The binder covers a mixed surface on a DUF3331 domain-containing protein from Pandoraea. A short loop with exposed backbone lies near the middle, flanked by a partly hydrophobic helix, short strands and an extended stretch near the N-terminus. All the structures here are computed models of target and binder together, so the outcomes are predictions rather than measurements.

Target: MLDAEPVVCQPVIPYTRRAPIVRVLEISSELTITVSWNDAMGGNYGAQIWRIRKAHHPGVCALTGETIDVGDFVYRPLFGDVPPLNADAMISAEAIRIMREAHSRELEPA

Starting design, a helical minibinder of 77 residues: DFAALASLFSEEEFALVDRAELEMFREVLRRYAERYGVPFDSAGYSDEQIKLMNLYYRYFPGVFGPEEFARFLAAFQ

Folding the sequences together gives this model.
């Protein structure tokens, strides 16, 4: 079932398609974070556990749009038997570190 | 064009960027600016401007080069 708008010719900026809606719900440890992920094509996950790993392929950080190179530390969805639709998604571990540090500065007295 | 870019996103989408993510993205922008050799002054941008930049970057990940990044920063000031 299509949205109200028909498919338009290949736009430079895709007005009708949106990137995944990604929110970091919890930074529980250096090893794991909890992520909310909503995407028409990449699945809908209300609270997905992601685990830190070295990137096995290049890509982009889902939270910041920064380029990721092979070997960079990233968080990726943790999965068992069946990979989720967003199994290849990555969030830069550096972006998460920055968020963790921002929380620490906010909570610390001078 | 700030108004045109802002009209791409709903109030619900703006609400997705909470305080911690906003502060993280201010620092990420500083890192991009250093990488690209572009001047950046975080104090020159309001919280709403930074939120819009974050939302835009999520929609167009990895498409910015140094020239487009500089134009993007200027357009939101």
């Amino acid at each position: 079932m299509l949205d109200a708008e028909p498919v338009v010719c290949q736009p430079v900026i895709p007005y009708t398609r949106r990137a995944p809606i990604v929110r970091v719900l919890e930074i529980s440890s250096e090893l794991t974070i909890t992520v909310s992920w909503n995407d028409a094509m990449g699945g809908n996950y209300g609270a997905q556990i992601w685990r830190i790993r070295k990137a096995h392929h290049p890509g982009v950080c889902a939270l910041t749009g920064e380029t990721i190179d092979v070997g960079d530390f990233v968080y990726r969805p943790l999965f068992g038997d069946v990979p989720p639709l967003n199994a290849d998604a990555m969030i830069s571990a550096e972006a998460i570190r920055i968020m963790r540090e921002a929380h620490s500065r906010e909570l610390e007295p001078a | 064009d700030f108004a045109a870019l802002a009209s791409l996103f709903s109030e619900e989408e703006f609400a997705l960027v909470d305080r911690a993510e906003l502060e993280m993205f201010r620092e990420v922008l500083r890192r991009y600016a250093e990488r690209y050799g572009v001047p950046f002054d975080s104090a020159g941008y309001s919280d709403e401007q930074i939120k819009l930049m974050n939302l835009y970057y999520r929609y167009f990940p990895g498409v910015f080069g140094p020239e487009e990044f500089a134009r993007f920063l200027a357009a939101f000031q």

Every change is made in the binder and judged against the reference, the best design so far. At first this is the starting design, whose position on the target is uncertain.

## Design 1

What does Ala20→Glu, in helix 3, do for the binder?

Result: The design ranks worse and is set aside. A methyl group becomes an acidic side chain, but neither version docks reliably, so contacts cannot explain the drop.

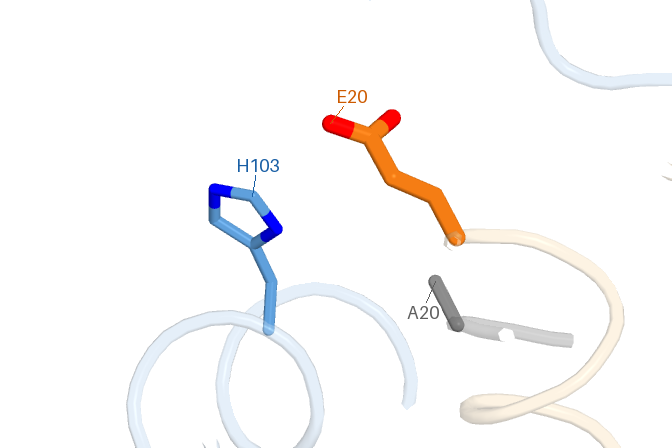
Ala20→Glu is shown with target His103, the old side chain in gray, the new in orange and the target in blue. Throughout, dashed lines are the polar contacts of just the one model drawn; the discussion ignores those that don't recur across predictions.

## Design 2

How do the loop changes Phe9→Asp and Phe60→Met fare with Val28→Gln in helix 3?

Result: They are computed to be unfavorable. Two aromatic rings go and the binder grows more polar, but its placement remains too uncertain to suggest a cause.

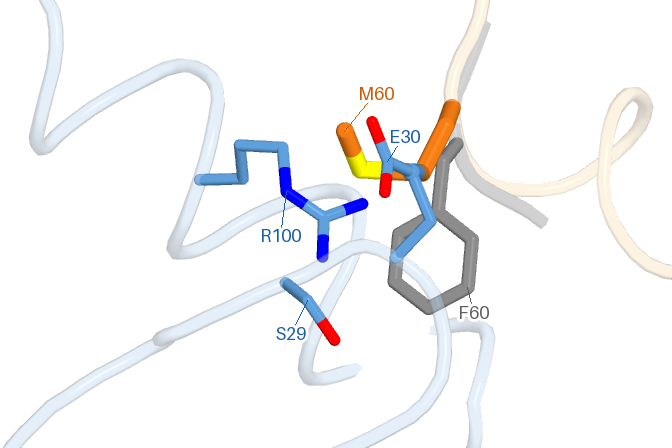
Phe60→Met appears with target Ser29, Glu30 and Arg100, the old binder overlaid on the new pose.

## Design 3

What follows from Glu21→Gln in helix 3 and Tyr57→His in helix 4?

Result: The design ranks far better and becomes the reference. The binder now has a defined position, with Gln21 against target Leu63 and His57 hydrogen-bonded to the backbone of target Gly65. A neutral amide and a smaller ring may suit this patch better than a charge and a bulky phenol, though their contributions cannot be separated.

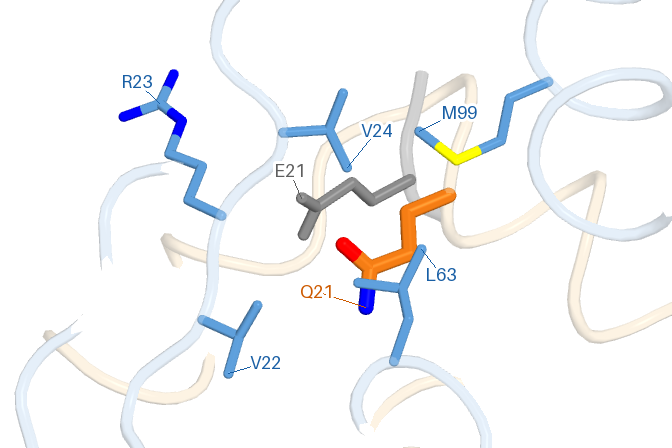
Glu21→Gln is drawn with target Val22, Arg23, Val24, Leu63 and Met99.

## Design 4

What happens with Leu8→Phe, Arg31→Tyr and Arg71→Leu, in helices 1, 3 and 5?

Result: The modelled interface deteriorates sharply, leaving no dependable placement. In the reference, Leu8 rests on target Ile13, Arg31 forms a salt bridge with target Glu94 despite the nearby target Arg97, and Arg71 has no lasting partner. Tyrosine cannot keep that bridge, which may be part of the cost.

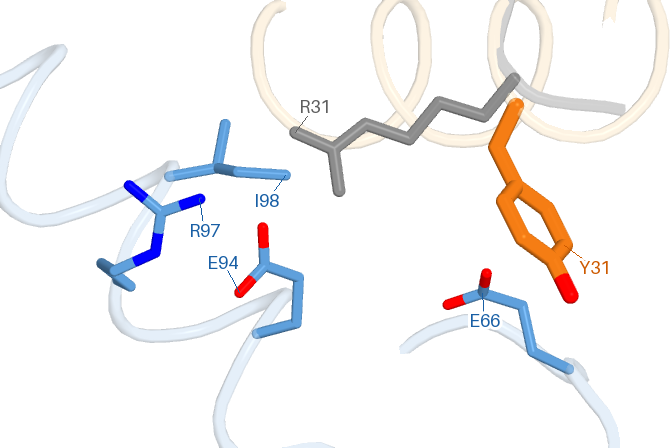
Arg31→Tyr is overlaid on the earlier pose with target Glu66, Glu94, Arg97 and Ile98.

## Design 5

Where do Leu8→Arg, Arg58→Trp in helix 4 and Phe60→Val leave the design?

Result: It ranks worse, and the binder shifts. Arg58 hydrogen-bonds to the backbone of target Pro20 and Ala62, whereas tryptophan merely leans on Ala62. Target Ile13 also loses its contact with binder position 60 and is only grazed by Arg8. Either loss could matter.

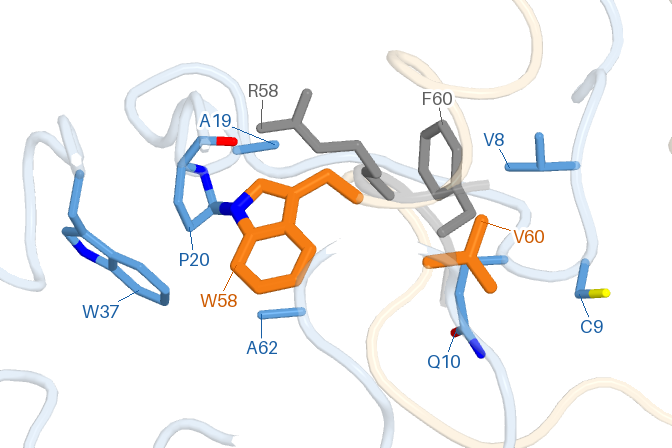
Arg58→Trp and Phe60→Val appear with target residues including Gln10, Ala19, Pro20 and Ala62.

## Design 6

What does Tyr59→Gln, at the end of helix 4, do alone?

Result: The modelled interface improves greatly, giving a new reference. Tyrosine lies against target Arg18 and Ala19. Glutamine keeps the Arg18 contact and hydrogen-bonds to the backbone of target Arg17 and Ala19. Its amide, both donor and acceptor, probably suits this exposed backbone enough to outweigh the loss of binder Phe60's contact with target Ile13.

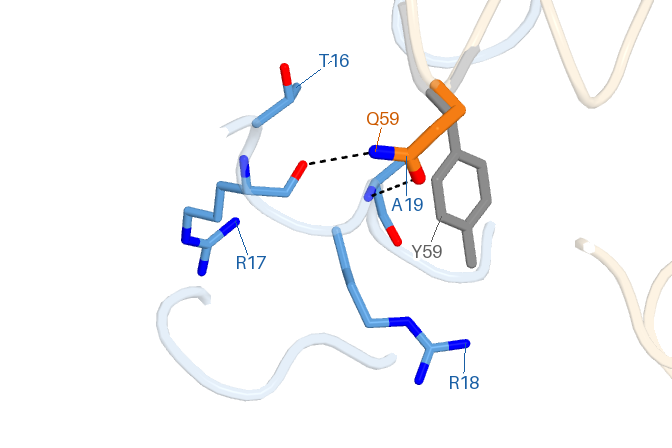
Tyr59→Gln is shown with target Thr16, Arg17, Arg18 and Ala19.

## Design 7

How does the binder respond to Glu23→Ser and Phe25→Asn in helix 3?

Result: It ranks far worse. Position 23 only skims the target either way, but the ring of Phe25 sits on target Thr64, a contact asparagine fails to keep. The binder moves, and Gln21, His57 and Arg58 lose contacts around the target's central loop, suggesting that the ring helps seat them.

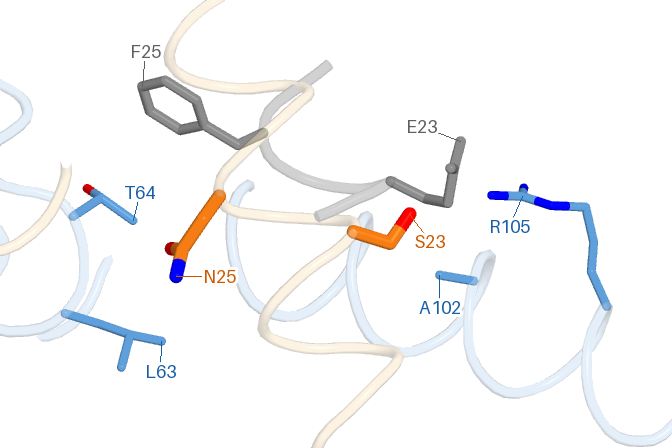
Glu23→Ser and Phe25→Asn are drawn with target Leu63, Thr64, Ala102 and Arg105.

## Design 8

What comes of adding rings to helix 3 through Ala20→Trp and Met24→Phe?

Result: The pair is computed to be strongly unfavorable, and docking becomes uncertain. Ala20 touches target His103, while Met24 nestles among target Leu63, Thr64, Ala95, Ile98 and Met99. A rigid ring may be too bulky at either site.

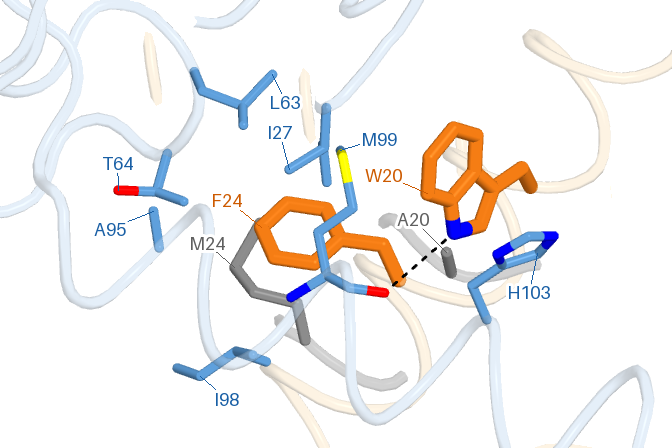
Met24→Phe and Ala20→Trp appear with target residues including Leu63, Ile98, Met99 and His103.

## Design 9

What about three tyrosines, from Arg19→Tyr in helix 3, Arg58→Tyr and Gln59→Tyr?

Result: The design ranks far worse and has no trustworthy position. It replaces Arg19, which touches target Glu106, and two side chains that bond to target backbone. Design 6 already favors glutamine over tyrosine at 59, so that reversal probably contributes.

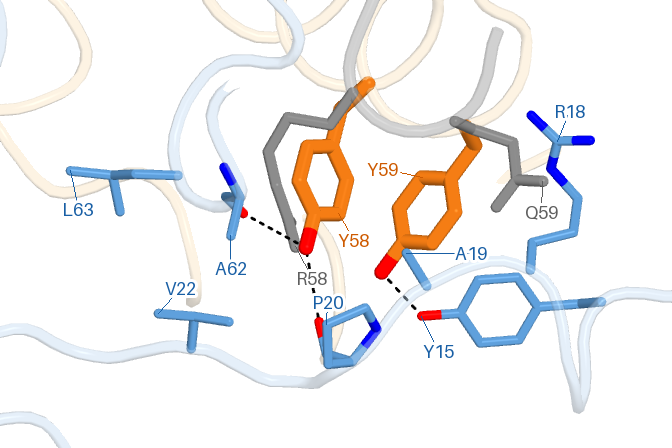
Arg58→Tyr and Gln59→Tyr are shown with target residues including Arg18, Ala19, Pro20 and Ala62.

## Design 10

How do Leu16→Gly in helix 2, Tyr32→Lys in helix 3 and the loop change Phe64→Glu fare?

Result: They are computed to be favorable, and all three enter the reference. Lys32 keeps tyrosine's contact with target Glu66 and adds a salt bridge, while Glu64 gains a hydrogen bond to target Thr67. Gly16 largely gives up target Ile21, which binder Glu13 now meets. Binder Leu8 and Phe9 settle against target Ile13, although contacts with target Gly65 are lost. The charge pair is a plausible contributor, but no change is isolated.

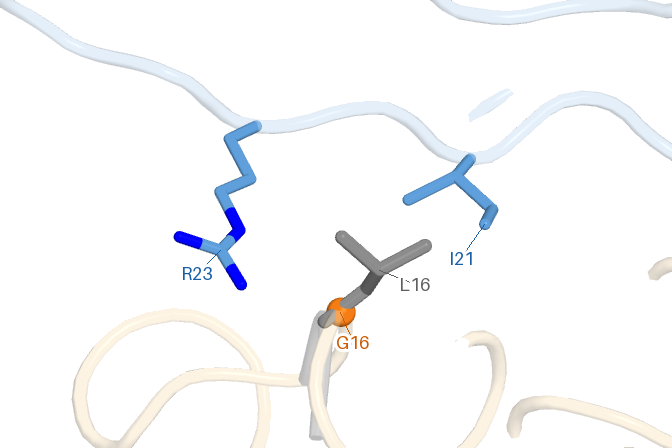
Leu16→Gly appears with target Ile21 and Arg23, the old binder overlaid on the new pose.

## Design 11

What is the effect of Ser10→Phe in a loop, with Arg71→Asn and Ala75→Glu in helix 5?

Result: The modelled interface deteriorates markedly. Phe10 meets target Arg18 more fully than serine does, and neither helix 5 position engages the target before or after. Elsewhere, binder Leu8, Gln21 and Lys32 each lose an interaction, so the harm may be indirect.

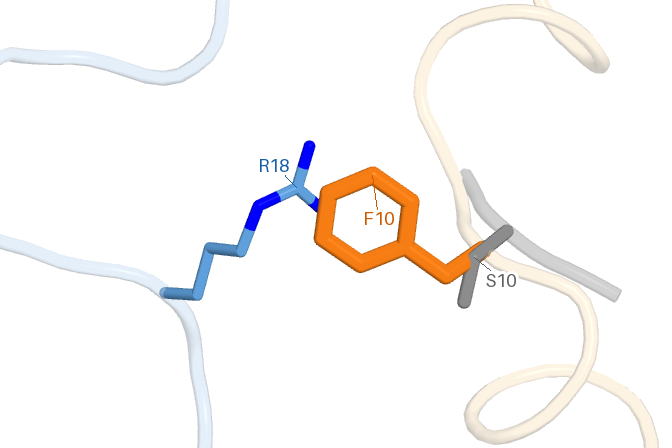
Ser10→Phe is drawn with target Arg18.

## Design 12

What do Leu8→Phe, Phe25→Tyr and Arg58→Gly do together?

Result: The design ranks far worse, with the binder displaced. Phe8 lies on target Arg18 instead of Ile13, and Tyr25 still meets target Thr64. Glycine loses arginine's bonds to target Pro20 and Ala62 and may loosen helix 4, making it the likeliest cause.

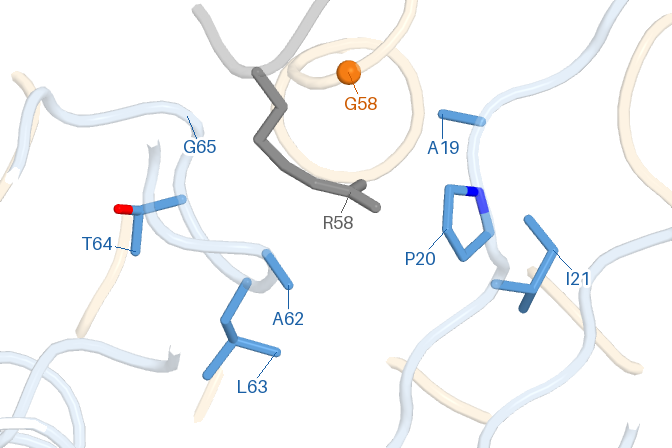
Arg58→Gly is shown with target Ala19 to Ile21 and Ala62 to Gly65.

## Design 13

What happens when Asp1→Ser, at the N-terminus, accompanies the charge reversal Glu64→Lys?

Result: The ranking is about the same, and the reference stays. Position 1 has no stable partner in either form. Lys64 loses the hydrogen bond to target Thr67, which suggests that this bond matters little.

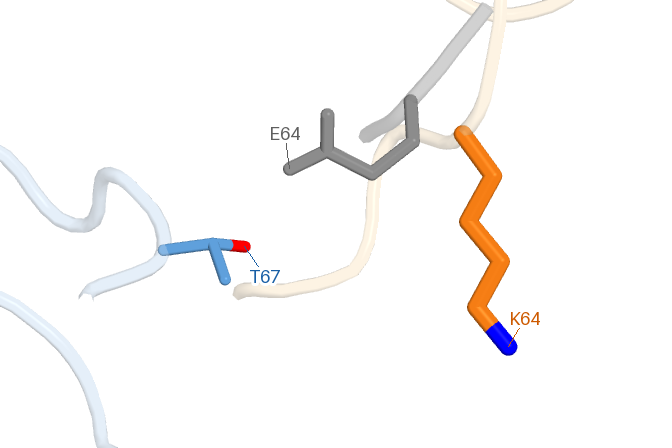
Glu64→Lys appears with target Thr67.

## Design 14

Where does a design with Ala4→Tyr in helix 1, Gly16→Glu and Met24→Leu stand?

Result: It ranks worse. Tyr4 reaches target Gln10, Glu16 adds a salt bridge to target Arg23, and Leu24 touches the same residues as methionine. Yet binder Gln21 and Arg58 lose their bonds to the backbone of target Leu63 and Ala62, respectively. Gains at the rim apparently fail to offset losses at the centre.

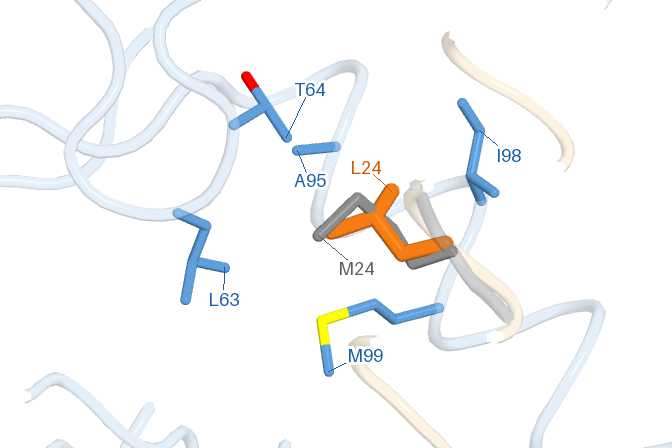
Met24→Leu is drawn with target Leu63, Thr64, Ala95, Ile98 and Met99.

## Design 15

What does Leu8→Glu do by itself?

Result: The ranking is essentially unchanged, so leucine stays. Glutamate drops the contact with target Ile13, but the binder's backbone still bonds to target Arg18. Leucine's side chain therefore seems dispensable here.

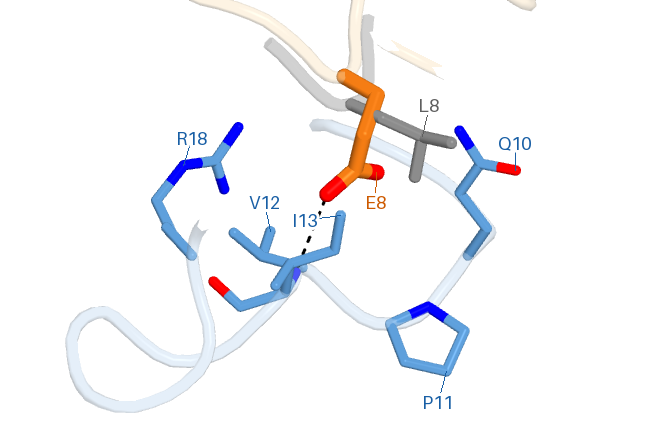
Leu8→Glu is shown with target Gln10 to Ile13 and Arg18.

## Design 16

How do Asp18→Ser in a loop, Glu27→Asn in helix 3 and Phe76→Val in helix 5 play out?

Result: The combination is computed to be unfavorable. Local contacts do not explain why: position 18 still brushes target Arg23, 27 still meets target Ile98, and 76 remains unengaged. Elsewhere, binder Gln21 trades its bond to target Leu63 for bonds to target Val22 and Val24, while binder Leu8 and Lys32 lose packing.

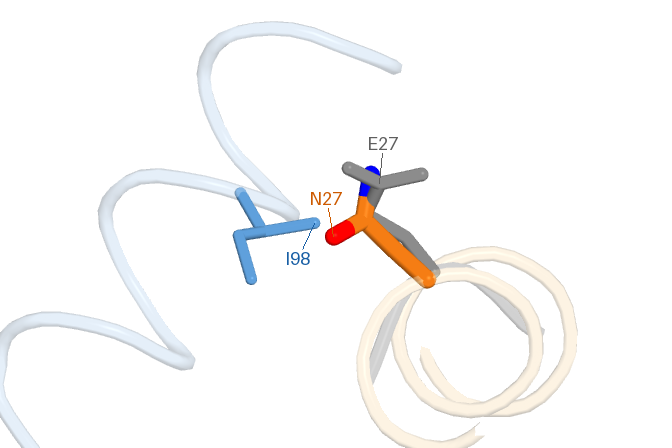
Glu27→Asn appears with target Ile98.

## Design 17

What follows from Gln21→Glu, His57→Tyr and Arg58→Asp?

Result: The modelled interface deteriorates severely, and the binder can no longer be placed reliably. All three reference side chains hydrogen-bond to backbone in the target's central loop. The first two changes undo Design 3, and carboxylates at 21 and 58 cannot donate hydrogen bonds, so they probably match backbone carbonyls poorly.

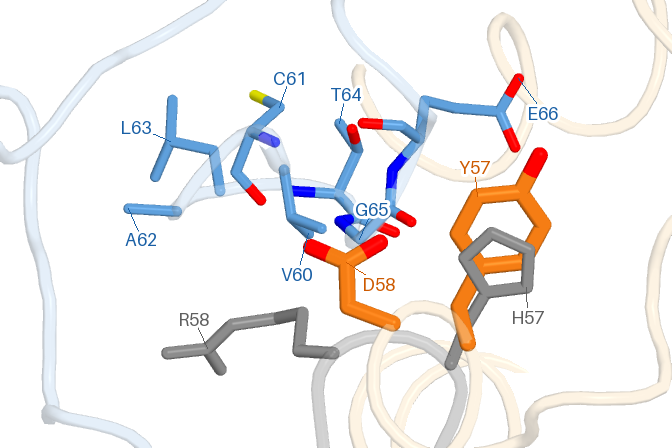
Arg58→Asp and His57→Tyr are overlaid on the earlier pose with target Val60 to Glu66.

## What the predictions favor

Design 10 is the best overall and ranks far better than the start. It carries Leu16→Gly, Glu21→Gln, Tyr32→Lys, Tyr57→His, Tyr59→Gln and Phe64→Glu.

Its sequence: DFAALASLFSEEEFAGVDRAQLEMFREVLRRKAERYGVPFDSAGYSDEQIKLMNLYHRQFPGVEGPEEFARFLAAFQ

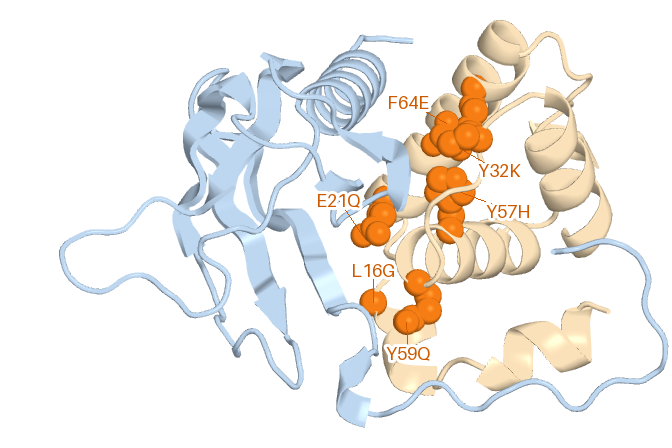
The whole complex shows the target in pale blue and the binder in pale orange, with side chains that differ from the start as orange spheres.

The predictions chiefly favor side chains that hydrogen-bond to exposed target backbone. Binder Gln59 does so at target Arg17 and Ala19, and is the only gain traced to a single change. Binder Gln21, His57 and Arg58 do so along target Ala62 to Thr64, with evidence from combined changes.

Around these bonds, the preferred models place the binder's flexible, hydrophobic Met24 between the target's central loop and helix, and its aromatic Phe25 on target Thr64. Positive side chains on helix 3 meet the target's acids: Arg31 pairs with Glu94, and Lys32 and Arg35 with Glu66. Binder positions 8 and 64 appear more tolerant, accepting glutamate and lysine respectively.

The rankings argue against tyrosine at 59, glutamate at 21 paired with tyrosine at 57, and combinations that replace Arg58, put rings at 20 and 24, or remove the ring at 25. Extra contacts at the rim are not expected to help binding when the central hydrogen bonds are lost in exchange.